Mutating a minibinder against a DksA/TraR zinc finger protein

The target was a zinc finger DksA/TraR C4-type domain-containing protein from Actinomycetota.

Target sequence: MAKADGSALPTRKGERAWSEKDVETVRRTLEEDISELTSELAAAEQQAQALAEGFGDTSDDQAESGSFMVEREYQLGIIENSKEQLLQVQDAMKRLVSGNFGICDSCKQPIGKARLLAYPRATQCVECKRAEEAQV

Starting binder sequence: SSSERRQLRRTLSNILKNFIEHYFEVAAAGGSEEELRQARQEVIDALESAILEFGPEVTEALKEILEILKNDPDAVAKALEKLKAIIAKL

A model of the two together, with the target as the first chain:
Amino acid sequence: MAKADGSALPTRKGERAWSEKDVETVRRTLEEDISELTSELAAAEQQAQALAEGFGDTSDDQAESGSFMVEREYQLGIIENSKEQLLQVQDAMKRLVSGNFGICDSCKQPIGKARLLAYPRATQCVECKRAEEAQV
Amino acid sequence: SSSERRQLRRTLSNILKNFIEHYFEVAAAGGSEEELRQARQEVIDALESAILEFGPEVTEALKEILEILKNDPDAVAKALEKLKAIIAKL
């Protein structure tokens, strides 16, 4: 069974081959993203819990109750977004380890090393991503 | 969001380290016009990816840097200074 290594990762025409340093940059970026998103998620979950408890204790003022509900809904949005991003980054890490990293899901051509060093969770090349966003 | 800002800061720092520093290494080594053009294009490609993936509220200044790079092949030093300023504010 083939194992992933940097020399086998795809490149676009004219790009320098993937070095071990390039692969380590991608790995480090993904690890840092996971750490930060995990921390942000935990903080938002703690805040949403605290607001739910505070709402029960201070509900004798309708304006104050509305403020807690708005703030809690904001925190729930952060939770949902953070979970979504965390899945993307974890999936990118899995692709890196398995050697399935760097191929556009849409056109099956290389995503591009420049793009992946900047945004390792990308699953589409710039061209396919732009085409998708141009469809209204 | 503060998470989006932190992620953008890391992306821009990686662009500095991997592509802008590479451009200046090529220049210092006496690289050909084609080698310099390609190194500059890598900076452009990386910035385009950042603009595509992060929200417009945090990426507006990156579009100015991108325009400078596209219109002036000698502008990488100016782009570096502007990028450092953006990173410091994030």

All structures and binding outcomes described here were computed predictions, not measurements.

The first candidate carried E42L, in the binder's second helix, and was predicted to bind worse than the starting sequence. The glutamate had formed a salt bridge with target R16, whereas the leucine only grazed target A114. Binder H22 also stopped leaning against R16. A hydrophobic side chain was probably a poor replacement for an acid beside this charged loop residue. The starting design remained the parent sequence.

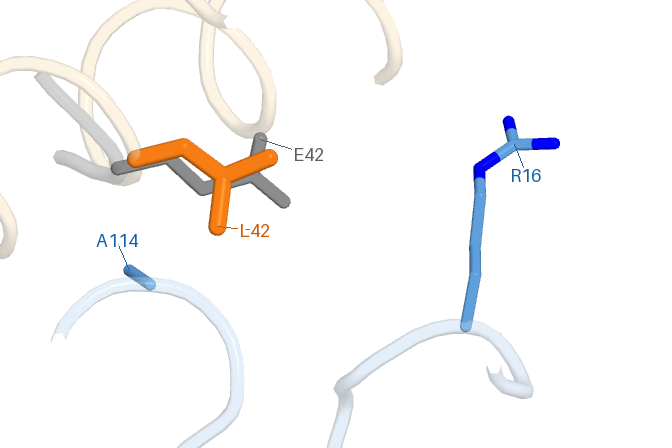
E42L near target R16 and A114, with the old side chain in gray, the new one in orange and target residues in blue. Only one of the repeated predictions is pictured each time, with dashes for its possible hydrogen bonds; the description keeps to bonds found in a majority of the models.

With H22E, in the first helix, predicted binding was essentially unchanged. The histidine had rested against target R16, and the glutamate kept that contact while adding a salt bridge. The new attraction may have only paid for the cost of drawing charged groups away from water. The mutation was not kept.

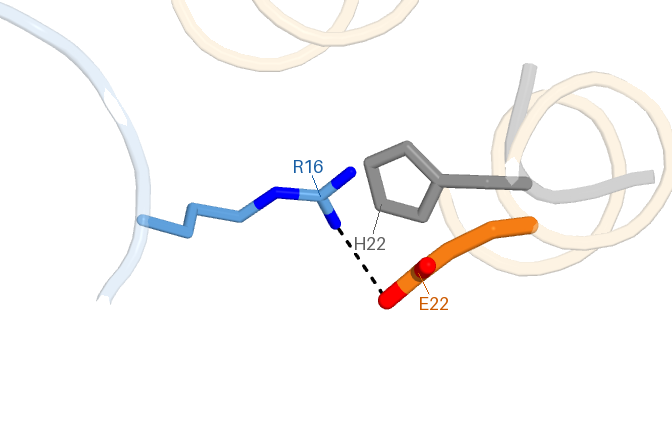
Binder mutation H22E beside target R16.

L52I, in the second helix, was predicted to bind about as well as the parent sequence. Leucine touched target V126 and K129, and isoleucine reached those along with R130 and E133. Either hydrophobic shape seemed to suit this helical patch, and the wider footprint brought no clear benefit, so L52 stayed.

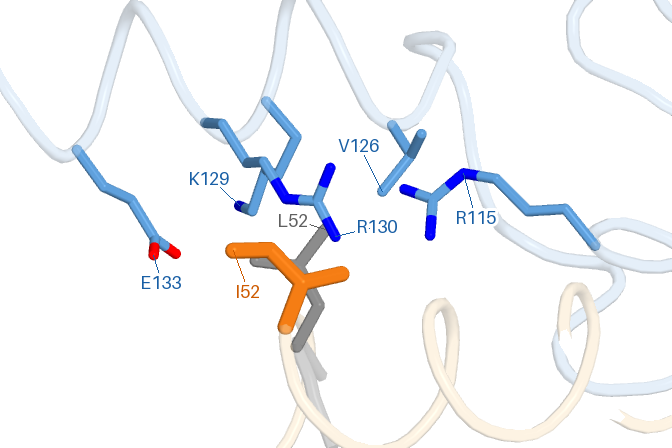
Binder mutation L52I with target R115, V126, K129, R130 and E133.

S3T, near the beginning of the first helix, was predicted to stabilize the complex. Serine had made a hydrogen bond to target E40. Threonine, which has the same hydroxyl plus a methyl group, kept the bond and also nestled against E40. Elsewhere, binder A46 came into contact with target A114, while binder Q7 lost its hydrogen bond to target R121. A closer fit that preserved the bond to E40 may explain the gain. This candidate became the parent sequence.

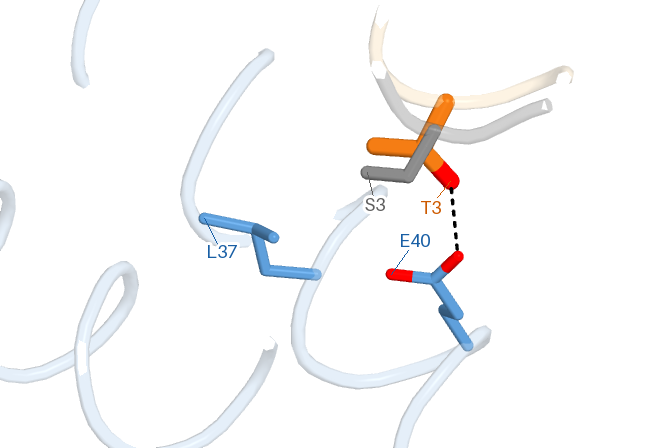
Binder mutation S3T with target L37 and E40.

F19L, in the first helix, left predicted binding about level with the new parent sequence. Phenylalanine had covered target A114 and L117, while leucine reached only L117. Other contacts shifted too: binder R6 gained a salt bridge with target E40, binder T11 lost its hydrogen bond to the backbone of target A118, and binder N14 bonded there instead of to target T29. These changes may have offset one another, and F19 was retained.

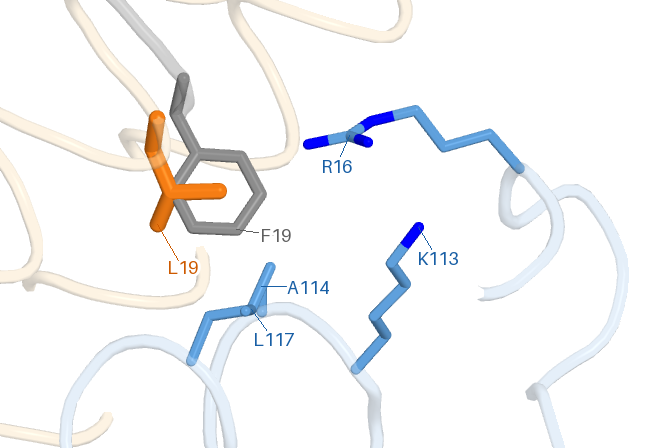
Binder mutation F19L with target R16, K113, A114 and L117.

S49V, in the second helix, was predicted to destabilize the complex severely. Serine had both touched target R115 and formed a hydrogen bond with it. Valine still touched the arginine but had no hydroxyl to offer, and the contact between binder A46 and target A114 disappeared. The position appeared to need a small polar partner for R115, so the serine stayed.

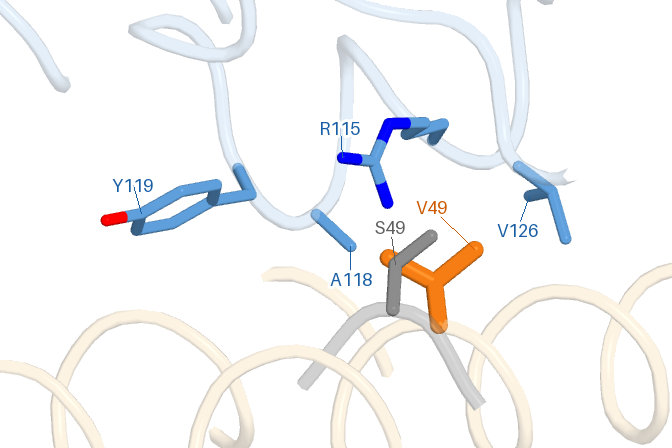
Binder mutation S49V with target R115, A118, Y119 and V126.

A46W, about a turn earlier in the same helix, reduced predicted binding and was dropped. Alanine had sat against target A114. Tryptophan kept that contact, added a hydrogen bond to the A114 backbone and reached target L117. Binder Q7 regained its bond to target R121, but binder R6 lost its salt bridge with target E36, and binder R10 lost contact with target T29. The large ring may have made its local gains by disturbing how the first helix sat.

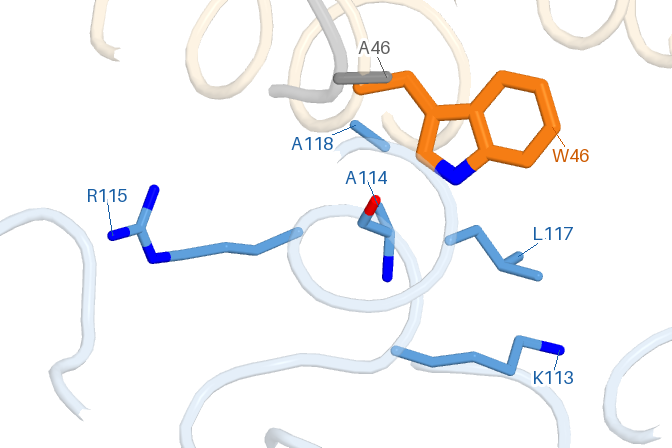
Binder mutation A46W with target K113, A114, R115, L117 and A118.

A46L, at the same position, was predicted to bind far worse than the parent sequence. Leucine spread across target A114, L117 and A118, where alanine had met only A114. Binder T3 picked up target L37, and once again binder Q7 bonded to target R121 while binder R10 lost target T29. Both larger side chains added contacts yet fared worse, suggesting that this spot suited a small residue, although the contacts did not explain why leucine cost more than tryptophan. A46 was kept.

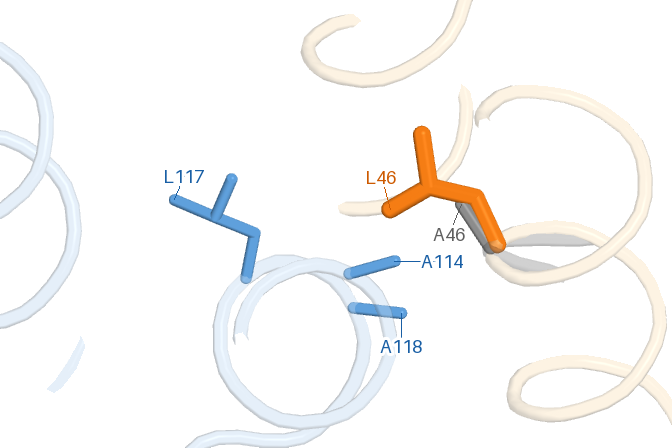
Binder mutation A46L with target A114, L117 and A118.

Q7G, in the first helix, was predicted to destabilize the complex. Glutamine had made a hydrogen bond to target Q85, and glycine made no lasting contact. Binder H22 also lost a hydrogen bond to target R16, and binder A46 parted from target A114. Both the missing side chain and glycine's tendency to loosen helices could have contributed. The mutation was discarded.

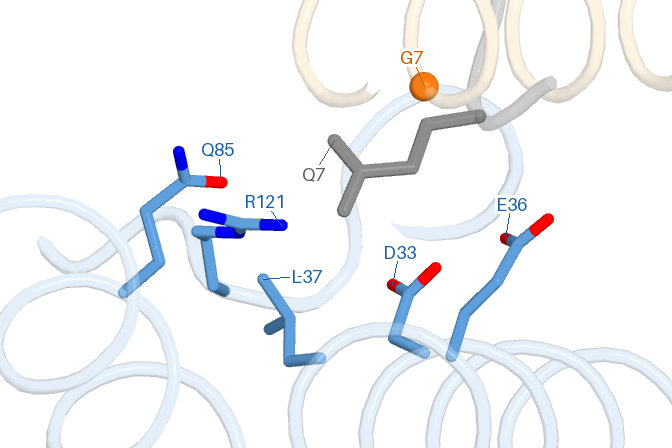
Binder mutation Q7G with target D33, E36, L37, Q85 and R121.

With T11S, a turn further along the first helix, predicted binding improved. Threonine had pressed against target A118 and formed a hydrogen bond with its backbone, and serine kept just the bond. Meanwhile, binder N14 gained a hydrogen bond to the backbone of target L117, and binder N18 settled against that residue. Removing the methyl group may have let the helix sit more comfortably along this stretch. The candidate, carrying both S3T and T11S, became the parent sequence.

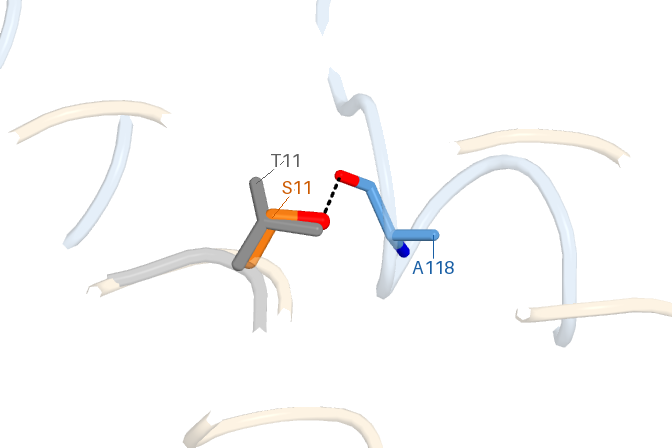
Binder mutation T11S beside target A118.

S11F, at the newly changed position, sharply reduced predicted binding. Phenylalanine touched target A118 but could not replace the serine's hydrogen bond to its backbone. Binder N14 lost both its contact with target T25 and its bond to target L117, and binder I15 came away from A118. The ring probably wedged the surfaces apart where a small hydroxyl had fitted. S11 stayed.

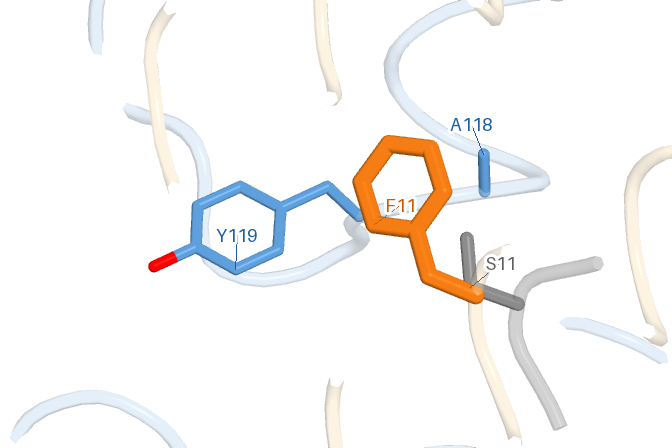
Binder mutation S11F with target A118 and Y119.

E53M, in the second helix, was predicted to bind much worse and was not kept. Glutamate had formed a salt bridge with target R115 while lying against target Y119. Methionine preserved the tyrosine contact but lost the salt bridge, with no changes elsewhere. Together with S49V, this pointed to R115 as a residue that needed polar partners from the binder.

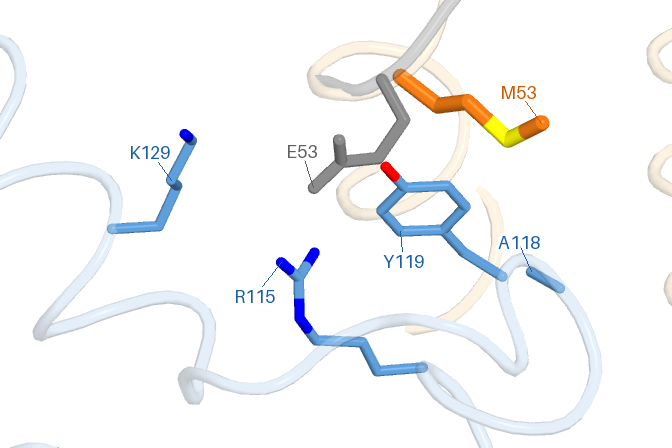
Binder mutation E53M with target R115, A118, Y119 and K129.

N18L, in the first helix, made little difference to predicted binding. Asparagine had touched target L117 and shared a backbone hydrogen bond with target R16. Leucine lost that bond but lay against target K21, T25 and L117, and binder K17 also met K21. In exchange, binder T3 fitted less closely against target E40, and binder N14 lost its bond to L117. The trade appeared to be even, and the parent sequence stood.

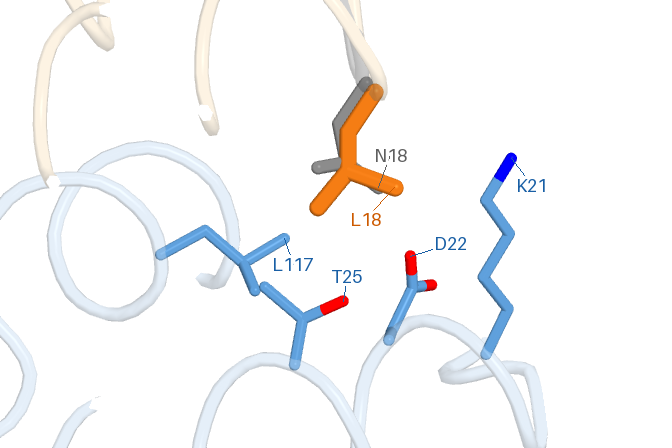
Binder mutation N18L with target K21, D22, T25 and L117.

N18V also left predicted binding about the same. Valine kept the asparagine's contact with target L117 and the backbone hydrogen bond with target R16. Binder S11 drew against target A118, while binder K17 ended up near target R28, another positive charge. Position 18 seemed to tolerate polar and hydrophobic side chains alike, and the asparagine was retained.

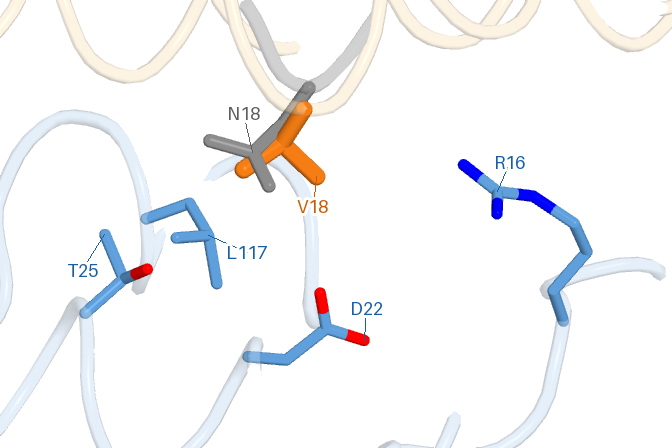
Binder mutation N18V with target R16, D22, T25 and L117.

S1G, at the binder's N-terminus, was predicted neither to stabilize nor to destabilize the complex appreciably. Neither serine nor glycine made a persistent contact with the target, which likely explains the result. The mutation was not carried forward.

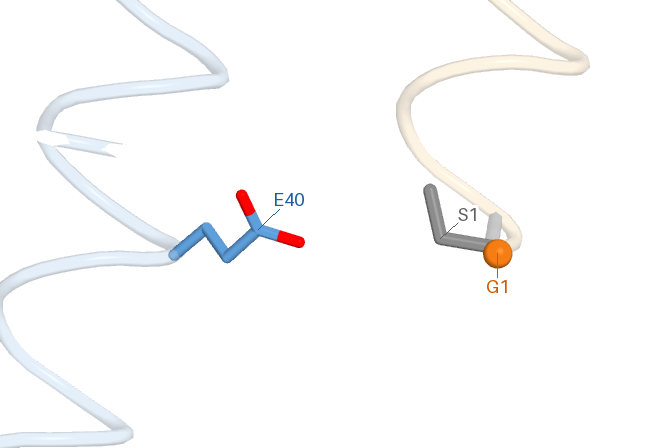
Binder mutation S1G with target E40.

I15F, in the first helix, was predicted to bind worse than the parent sequence. Isoleucine had rested on target A118, but phenylalanine found no stable contact. Binder F19 reached A118 instead, while binder S11 and N14 lost their hydrogen bonds to the target backbone and N14 left target T25. As at position 11, an aromatic ring seemed too bulky for the close approach around A118. I15 stayed.

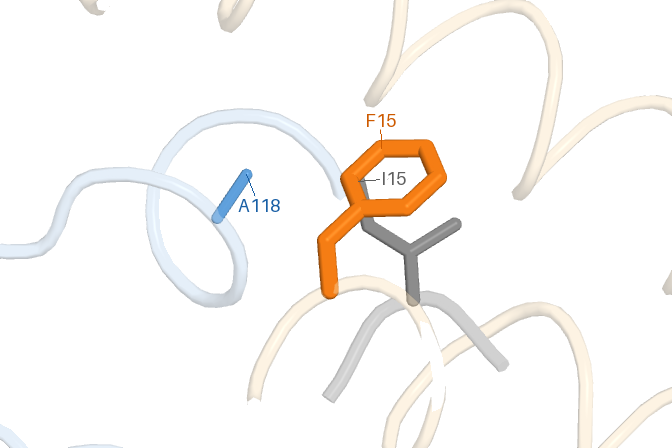
Binder mutation I15F with target A118.

With E42D, in the second helix, predicted binding was roughly unchanged. The shorter aspartate lost the salt bridge with target R16 and lay near the like-charged target E15, while binder Q38 gained a contact with target G14. That suggested the salt bridge itself was dispensable, and that the cost of E42L had more to do with placing a hydrophobic group in polar surroundings. E42 was retained.

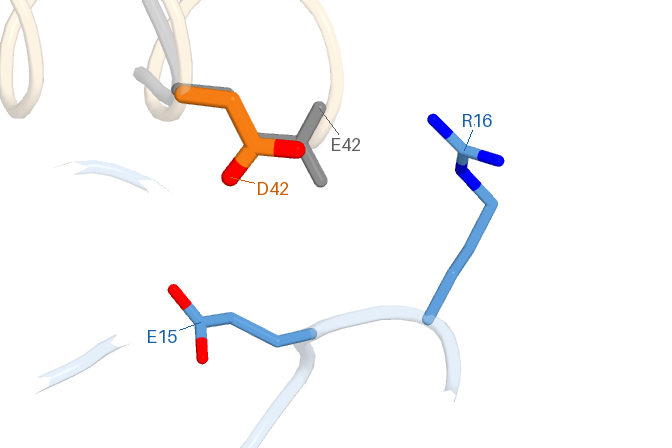
Binder mutation E42D with target E15 and R16.

The best design overall carried S3T and T11S. It was predicted to bind far better than the starting sequence, and its interface was modelled with confidence.

Final binder sequence: SSTERRQLRRSLSNILKNFIEHYFEVAAAGGSEEELRQARQEVIDALESAILEFGPEVTEALKEILEILKNDPDAVAKALEKLKAIIAKL

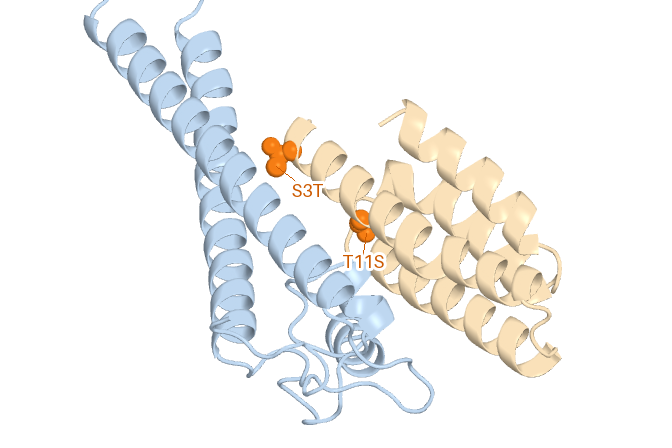
The final complex, with the target in pale blue, the binder in pale orange and the side chains changed by S3T and T11S as orange spheres.

For this target, the predictions favored a close fit against A114, L117 and A118, together with polar partners for R115. On the binder's second helix, that meant a small hydroxyl at position 49 and an acid at 53, both engaging target R115, with alanine at 46 facing target A114. On the first helix, they favored threonine at 3 against target E40, glutamine at 7 reaching target Q85 and R121, and serine at 11 and isoleucine at 15 beside target A118. In the final model, binder R10 also formed salt bridges with target E32, D33 and E36, and binder N14 bonded to target T29 and the L117 backbone, though neither position was mutated.

The predictions were more forgiving of the substitutions tried at binder positions 1, 18, 19, 22 and 52, and accepted either acid at 42. They disfavored bulky side chains at 11 and 46, an aromatic ring at 15, glycine at 7, and hydrophobic replacements at 42, 49 and 53. Enlarging a side chain to reach more of the target was no guarantee of better predicted binding: both gains came from adding or removing a single methyl group while keeping a hydrogen bond in place.